# Mutating a minibinder against a DUF4268 domain-containing protein

Target, from Actinomycetota: MARTFYEDVSDALASFLPPGLRGYGSTISGRNLKVWFGDDPHEHYEVQALGRSKLEIGFHAEYPTEARNEAVIEVLRARRKTWRRALGADAETGRFLGRKDWRRLSEVWEGPGLDTDEAAVEAAERLARYITTLEKIRGAT

Starting binder, 81 residues: DDDDEGLSEEELLAAIEELMRQLVENGMNPRLVERKRRVVRRERARAPSPEARRRILRKHKRVLARILQRLERPERQQRQQ

Backbone model:
């Protein structure tokens, strides 16, 4: 993905969020966009390239301690029916990027056309759905 | 669908500019819209023939229209459960 893809995702994101969820922090690297609430970016939402034809969209827990990341994801697993209904069957919890210690609740898109202008806006809309769904769950805790 | 095949280059450019104006009206960040405008301008300038230019412009018009639809009808907020 070109850097302009993540700039497009970032610039489109707020358009799909309720006003109360537009106060996030964010950062763009050459292959991802991270979005977080509050002061702690270890728990964040991400759109990330996994290759030319693969894109990950969802939520990450990236604390240095595996047990802490597992605790974060277990809160979400306790509410699986809620987020599965809102996000669909492709949203999964697990490890990612070969790390034993990190945890995700996210989906992977595969196929041609993932680096297009339309795909960037679609990714922003999808990321907004993860944010809206999961911030509600995490805020209720 | 095929309505765009009958449009001249000038008609396609006008439609694209109208779609970009509507995107900003519907809350899209102007930085994104300006990047799209630059892409359209660049691809049009590099097209090898008038038919290639029209094909490129039809593509961009279609993409911008679909983006606008997403802003007007967010997947979740307009289709309540």
């Amino acid at each position: 993905m070109a850097r302009t893809f993540y700039e497009d995702v970032s610039d489109a994101l707020a358009s799909f969020l309720p006003p109360g969820l537009r106060g996030y922090g964010s950062t763009i690297s050459g292959r991802n966009l991270k979005v977080w609430f509050g002061d702690d970016p270890h728990e964040h939402y991400e759109v990330q390239a996994l290759g030319r034809s693969k894109l990950e969209i969802g939520f990450h827990a990236e604390y240095p301690t595996e047990a802490r990341n597992e605790a974060v994801i277990e809160v979400l697993r306790a509410r699986r029916k809620t987020w599965r209904r809102a996000l669909g069957a492709d949203a999964e919890t697990g490890r990612f990027l070969g790390r034993k210690d990190w945890r995700r609740l996210s989906e992977v898109w595969e196929g041609p056309g993932l680096d297009t202008d339309e795909a960037a806006v679609e990714a922003a809309e999808r990321l907004a759905r993860y944010i809206t769904t999961l911030e509600k769950i995490r805020g209720a805790t | 669908d095929d309505d765009d095949e009958g449009l001249s280059e000038e008609e396609l450019l006008a439609a694209i500019e109208e779609l970009m104006r509507q995107l900003v009206e519907n809350g899209m960040n102007p930085r994104l819209v300006e990047r799209k405008r630059r892409v359209v301008r660049r691809e049009r300038a590099r097209a090898p023939s008038p038919e290639a230019r029209r094909r490129i412009l039809r593509k961009h018009k279609r993409v911008l229209a679909r983006i606008l639809q997403r802003l007007e009808r967010p997947e979740r907020q307009q289709r309540q459960q």

The site is largely helical and acidic. Target D8, D11, D117, E118, E122 and E125 surround the nonpolar A12, F16 and V121, and the binder meets them with its second and third helices and a loop. All structures and binding outcomes here are computed, not measured.

Each step mutates the parent sequence, the best binder so far, and is compared with it.

## Step 1: L32M and I67V

Q: Are L32M and I67V together predicted to be affinity-enhancing, affinity-reducing or neutral?

A: Strongly affinity-reducing. In the parent, helix 2's L32 rests against target D8, D11 and A12, and helix 3's I67 against target V121. The variant cannot be placed reliably. Both mutations stay hydrophobic, so shape may matter.

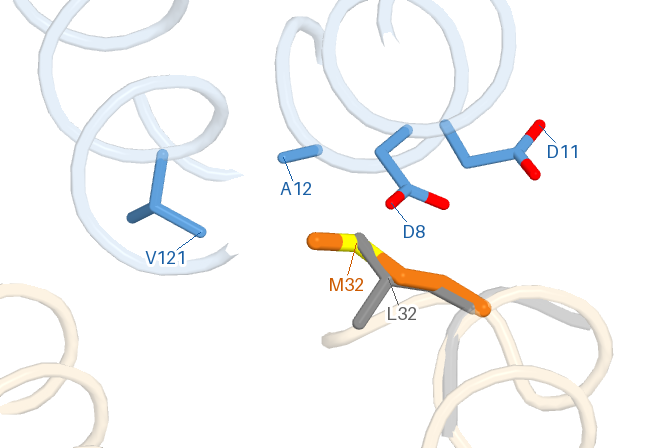
L32M near target D8, D11, A12 and V121, with the old side chain gray, the new one orange and target residues blue. Throughout, dashed lines are the polar contacts of just the one model drawn; only those that persist from model to model count as bonds in the text.

## Step 2: V63L, R66M and I67L

Q: What is the expected effect of V63L, R66M and I67L?

A: Much weaker binding, with no dependable pose. Binder V63 and R66 originally touch target E118, and I67 touches target V121. Methionine cannot replace R66's salt bridge to E118, one possible cause.

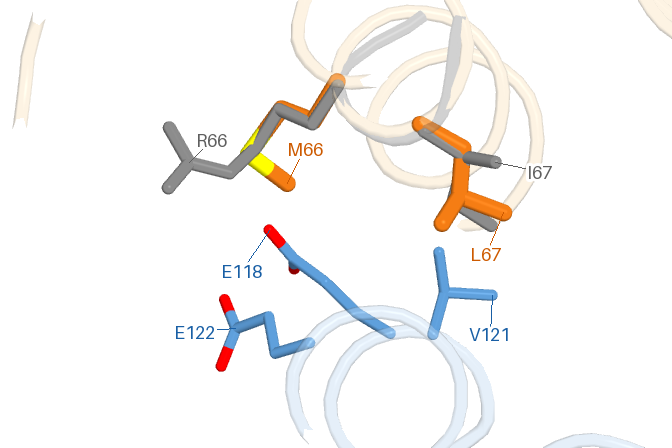
R66M and I67L, overlaid on the parent's pose, near target E118, V121 and E122.

## Step 3: K36F, V63A and I67M

Q: Do K36F, V63A and I67M reduce predicted affinity?

A: No, they raise it, and this variant becomes the parent sequence. Binder K36 gives up salt bridges to target D8 and D117, while F36 lies against D117 and V121. Binder A63 still touches target E118, and M67 extends beyond V121 to D117 and E118.

The pose shifts. Binder M28 moves from target A12 to V121, and binder R70 adds packing against E125. Binder R31 stops packing on target D11, and binder R35 loses its hydrogen bond to E7's backbone. Better burial of V121 may explain the gain, but no mutation is tested alone.

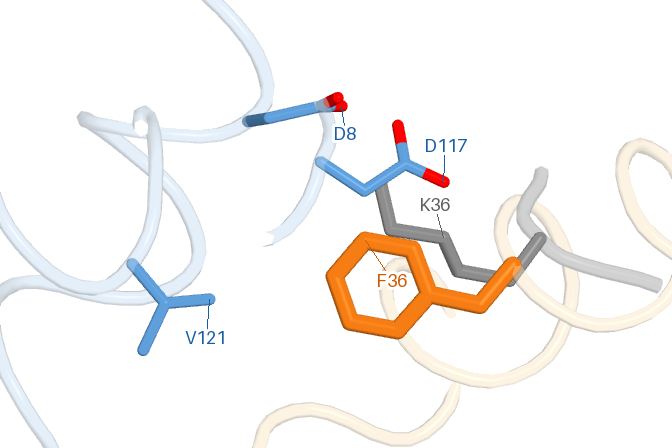
K36F with target D8, D117 and V121.

## Step 4: M28Q and R66L

Q: Which way does predicted binding move with M28Q and R66L?

A: Sharply downward, and the model finds no convincing complex. Glutamine puts a polar group where the binder's loop covers target V121, and leucine removes the charge paired with target E118. Either could contribute.

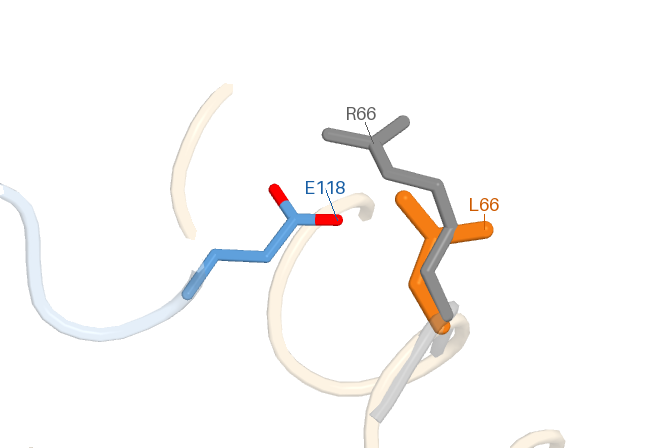
R66L, overlaid on the parent's pose, beside target E118.

## Step 5: M28A, R70A and L71I

Q: How would you characterise the modelled outcome of M28A, R70A and L71I?

A: Severely impaired binding, with uncertain placement. The alanines shorten binder M28, which covers target V121, and binder R70, which touches target F16 and pairs with E122 and E125. L71I reshapes another contact with F16. Lost packing and charge are plausible causes.

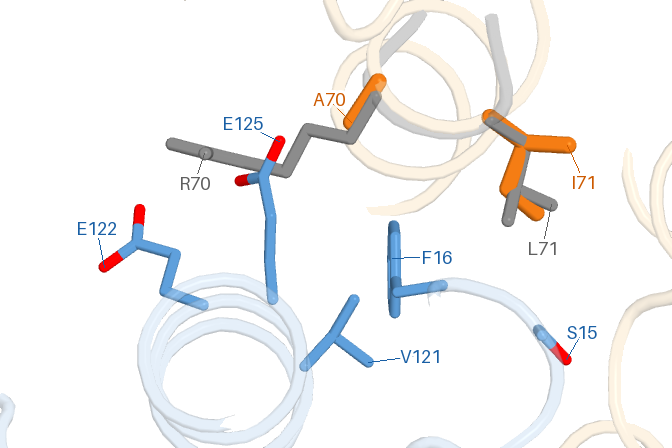
R70A and L71I, overlaid on the parent's pose, near target S15, F16, V121, E122 and E125.

## Step 6: R35G and R70I

Q: Do R35G and R70I count as enhancing, reducing or neutral for predicted affinity?

A: Strongly reducing. Binder R35 forms salt bridges with target E7, D8 and D11, whereas glycine makes no lasting contact. Binder I70 still touches target F16, E122 and E125 but cannot pair with the acids. The pose shifts, separating binder N29 from target D11 and binder R66 from E118. Packing alone seems a poor substitute for charge here.

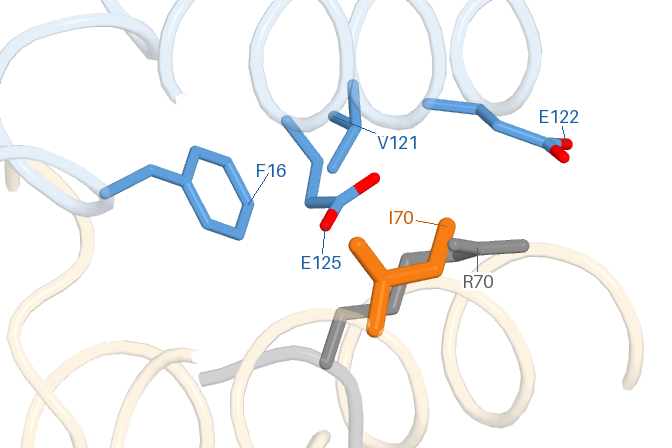
R70I with target F16, V121, E122 and E125.

## Step 7: M28I, L32K and R66M

Q: Briefly, what should we expect from M28I, L32K and R66M?

A: Greatly diminished binding, without a trustworthy pose. M28I alters the contact with target V121, and R66M removes the bridge to target E118. Lysine at binder position 32 might suit target D8 and D11, but would also bring charge against nonpolar A12.

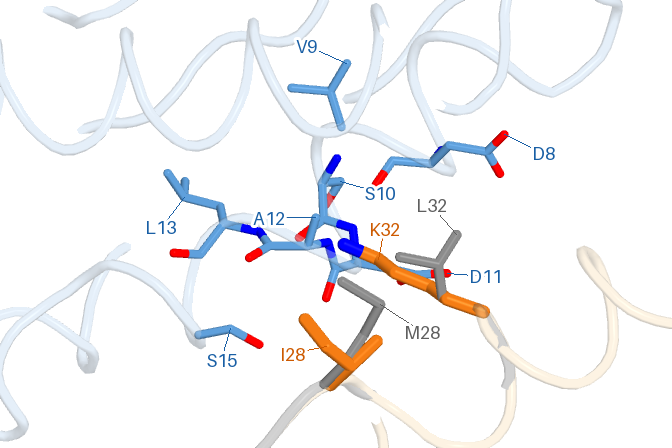
L32K and M28I, overlaid on the parent's pose, near target D8, D11, A12 and S15.

## Step 8: R35K, R66H and L71V

Q: Is predicted affinity lowered by R35K, R66H and L71V?

A: Yes, greatly. Binder K35 pairs with target D8 and D117, leaving E7 and D11. Binder H66 loses target E118, while V71 touches S15 as well as F16.

In the shifted pose, binder M28 returns from target V121 to A12, and binder N29 gains a backbone hydrogen bond to D11. Binder G27 loses its bond to target S15, and binder A63 leaves E118. Arginine's reach and broad charged tip may be hard to replace.

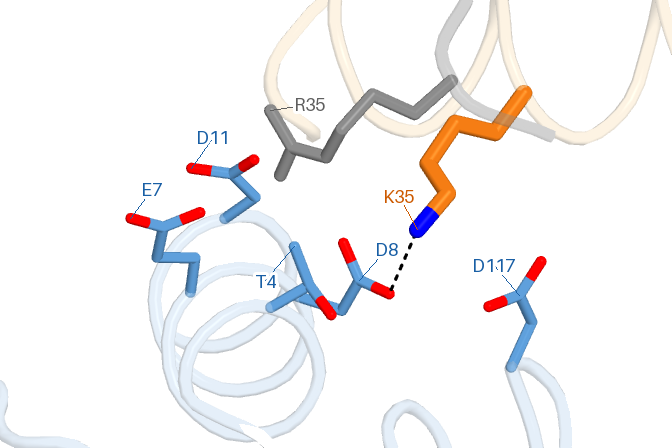
R35K with target T4, E7, D8, D11 and D117.

## Step 9: R35M, F36Y and L71Y

Q: Where do R35M, F36Y and L71Y take computed binding?

A: Far downward, leaving the pose unresolved. R35M removes the charge facing target E7, D8 and D11. The tyrosines add a hydroxyl near target V121 and bulk near target F16. Their separate effects are unknown.

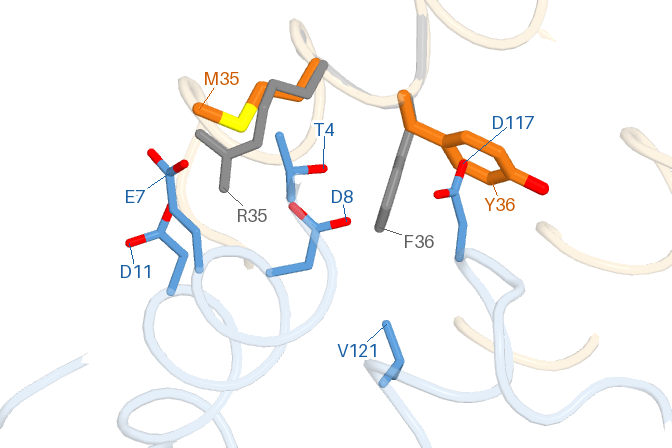
R35M and F36Y, overlaid on the parent's pose, near target E7, D8, D11, D117 and V121.

## Step 10: L32R and R35Y

Q: What binding outcome is predicted for L32R and R35Y?

A: Badly impaired binding, with no credible docking. Arginine replaces the leucine over target A12, while tyrosine gives up the bridges to target E7, D8 and D11. Charge appears not to transfer freely between these binder positions.

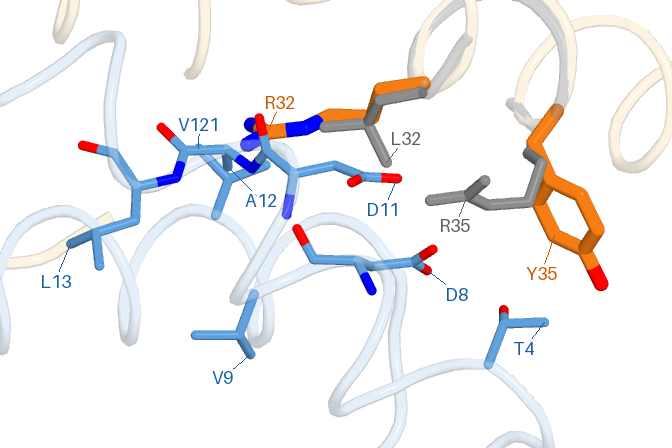
L32R and R35Y, overlaid on the parent's pose, near target T4, D8, D11 and A12.

## Step 11: G27K and L71M

Q: How does the prediction classify G27K with L71M?

A: Affinity-reducing. Binder K27 keeps the backbone hydrogen bond to target S15, and binder M71 touches S15 in addition to F16. These contacts do not explain the decline.

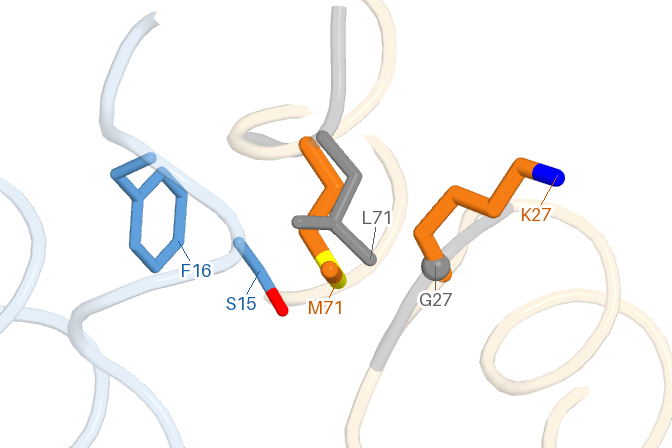
L71M and G27K with target S15 and F16.

## Step 12: N29D, L32F and H60N

Q: What effect is expected from N29D, L32F and H60N?

A: Much poorer binding, and no reliable pose. Binder N29 lies against target D11, which may repel aspartate. Phenylalanine may crowd leucine's place by target A12. Binder H60 has no persistent target contact to lose.

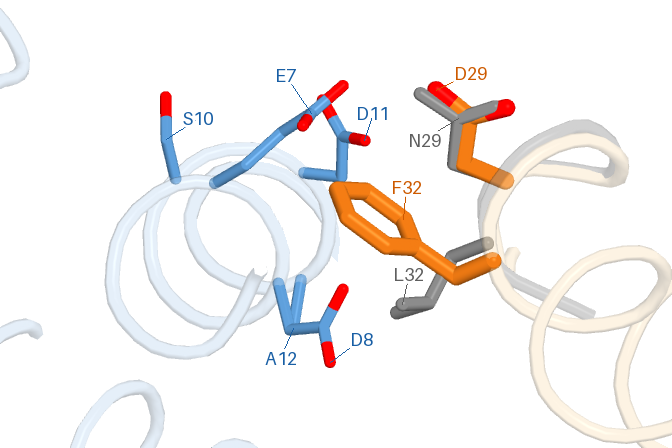
L32F and N29D, overlaid on the parent's pose, near target E7, D8, D11 and A12.

## Step 13: L32F and R70E

Q: Do L32F and R70E weaken modelled binding?

A: Yes, heavily, and the binder's position becomes uncertain. Besides adding bulk by target A12, the variant reverses the charge paired with target E122 and E125, probably turning attraction into repulsion.

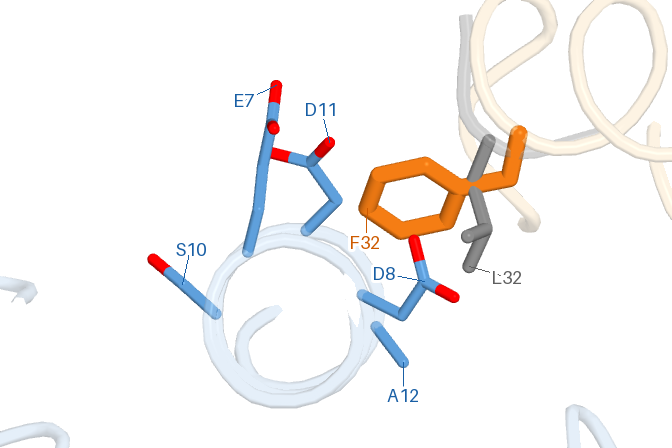
L32F, overlaid on the parent's pose, near target E7, D8, D11 and A12.

## Step 14: R35F, V39H and R66G

Q: In which direction do R35F, V39H and R66G move predicted binding?

A: Steeply downward, without a settled pose. Binder V39 only grazes target D117. Likelier causes are the lost arginine bridges to target E7, D8, D11 and E118, and glycine's tendency to loosen a helix.

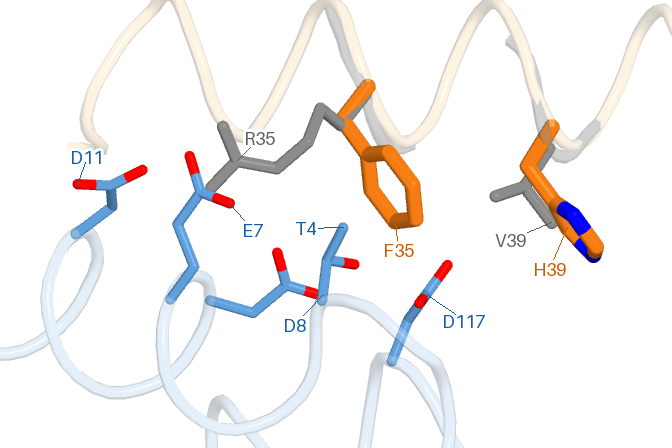
R35F and V39H, overlaid on the parent's pose, near target E7, D8, D11 and D117.

## Step 15: P74F and Q77R

Q: How would you describe the computed outcome of P74F and Q77R?

A: Improved binding, so this variant becomes the parent sequence. Neither original helix 3 residue holds a steady target contact. Binder F74 now lies against target S15, F16 and L17, extending the nonpolar interface, and removing proline may steady the helix. Binder R77 sits near the like-charged target R129. F74 therefore looks the likelier contributor, though it is not tested alone.

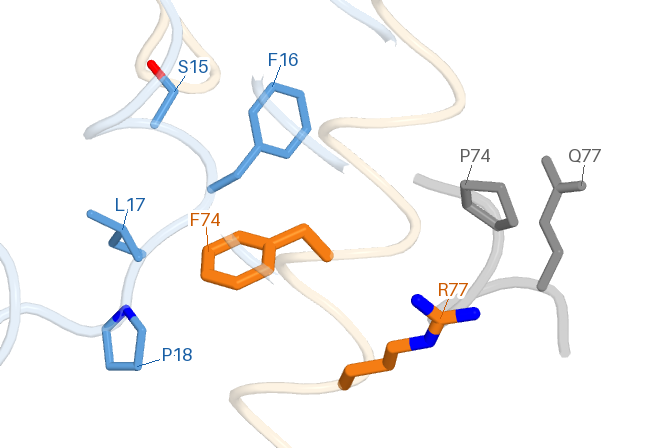
P74F and Q77R, with the old binder overlaid on the new pose, near target S15, F16, L17 and P18.

## Step 16: R66L and M67V

Q: Are R66L and M67V predicted to enhance affinity, reduce it or leave it alone?

A: They reduce it, so the parent stays. Binder L66 loses both packing and salt bridge with target E118. Binder V67 keeps target V121 but no longer reaches D117 or E118. Uncovering E118 plausibly contributes.

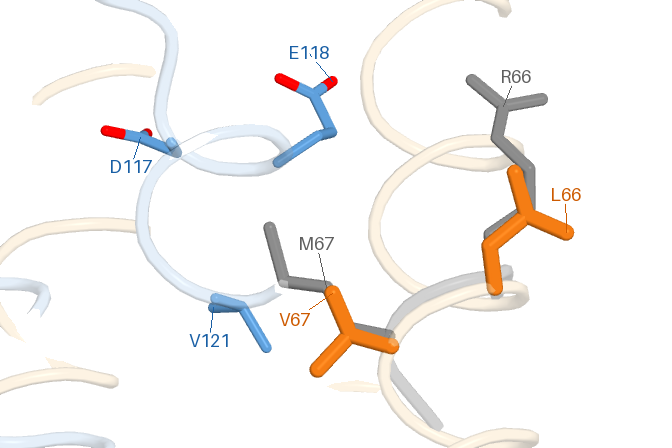
M67V and R66L with target D117, E118 and V121.

## The resulting binder

The best design comes from step 15 and carries K36F, V63A, I67M, P74F and Q77R. Its predicted binding is far better than the starting binder's, and its interface is modelled with confidence.

Final sequence: DDDDEGLSEEELLAAIEELMRQLVENGMNPRLVERFRRVVRRERARAPSPEARRRILRKHKRALARMLQRLERFERRQRQQ

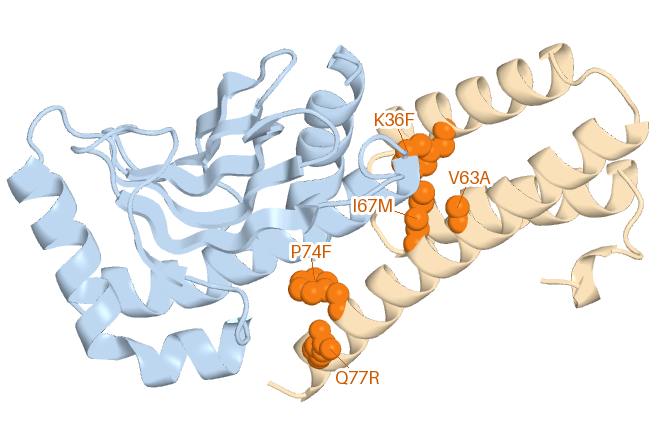
The final complex, with the target pale blue, the binder pale orange and side chains that differ from the start as orange spheres.

## What this target wants

The predictions favor a hydrophobic center bordered by arginines, though mutations always come in groups, so individual preferences are inferred.

In the center, they favor binder L32 over target A12, binder M28, F36 and M67 around target V121, and binder L71 and F74 against target F16. A small alanine fits at binder position 63, and the binder's G27 backbone bonds to target S15.

At the border, they favor binder R35 facing target D8 and D11, binder R66 facing target E118, and binder R70 facing target E122 and E125. Not every salt bridge seems essential, since those of binder K36 disappear in an improved variant.

The predictions argue against replacing those arginines or adding acids opposite target carboxylates. Even hydrophobic swaps call for caution: every variant that changes binder M28, L32 or L71 fares worse than its parent.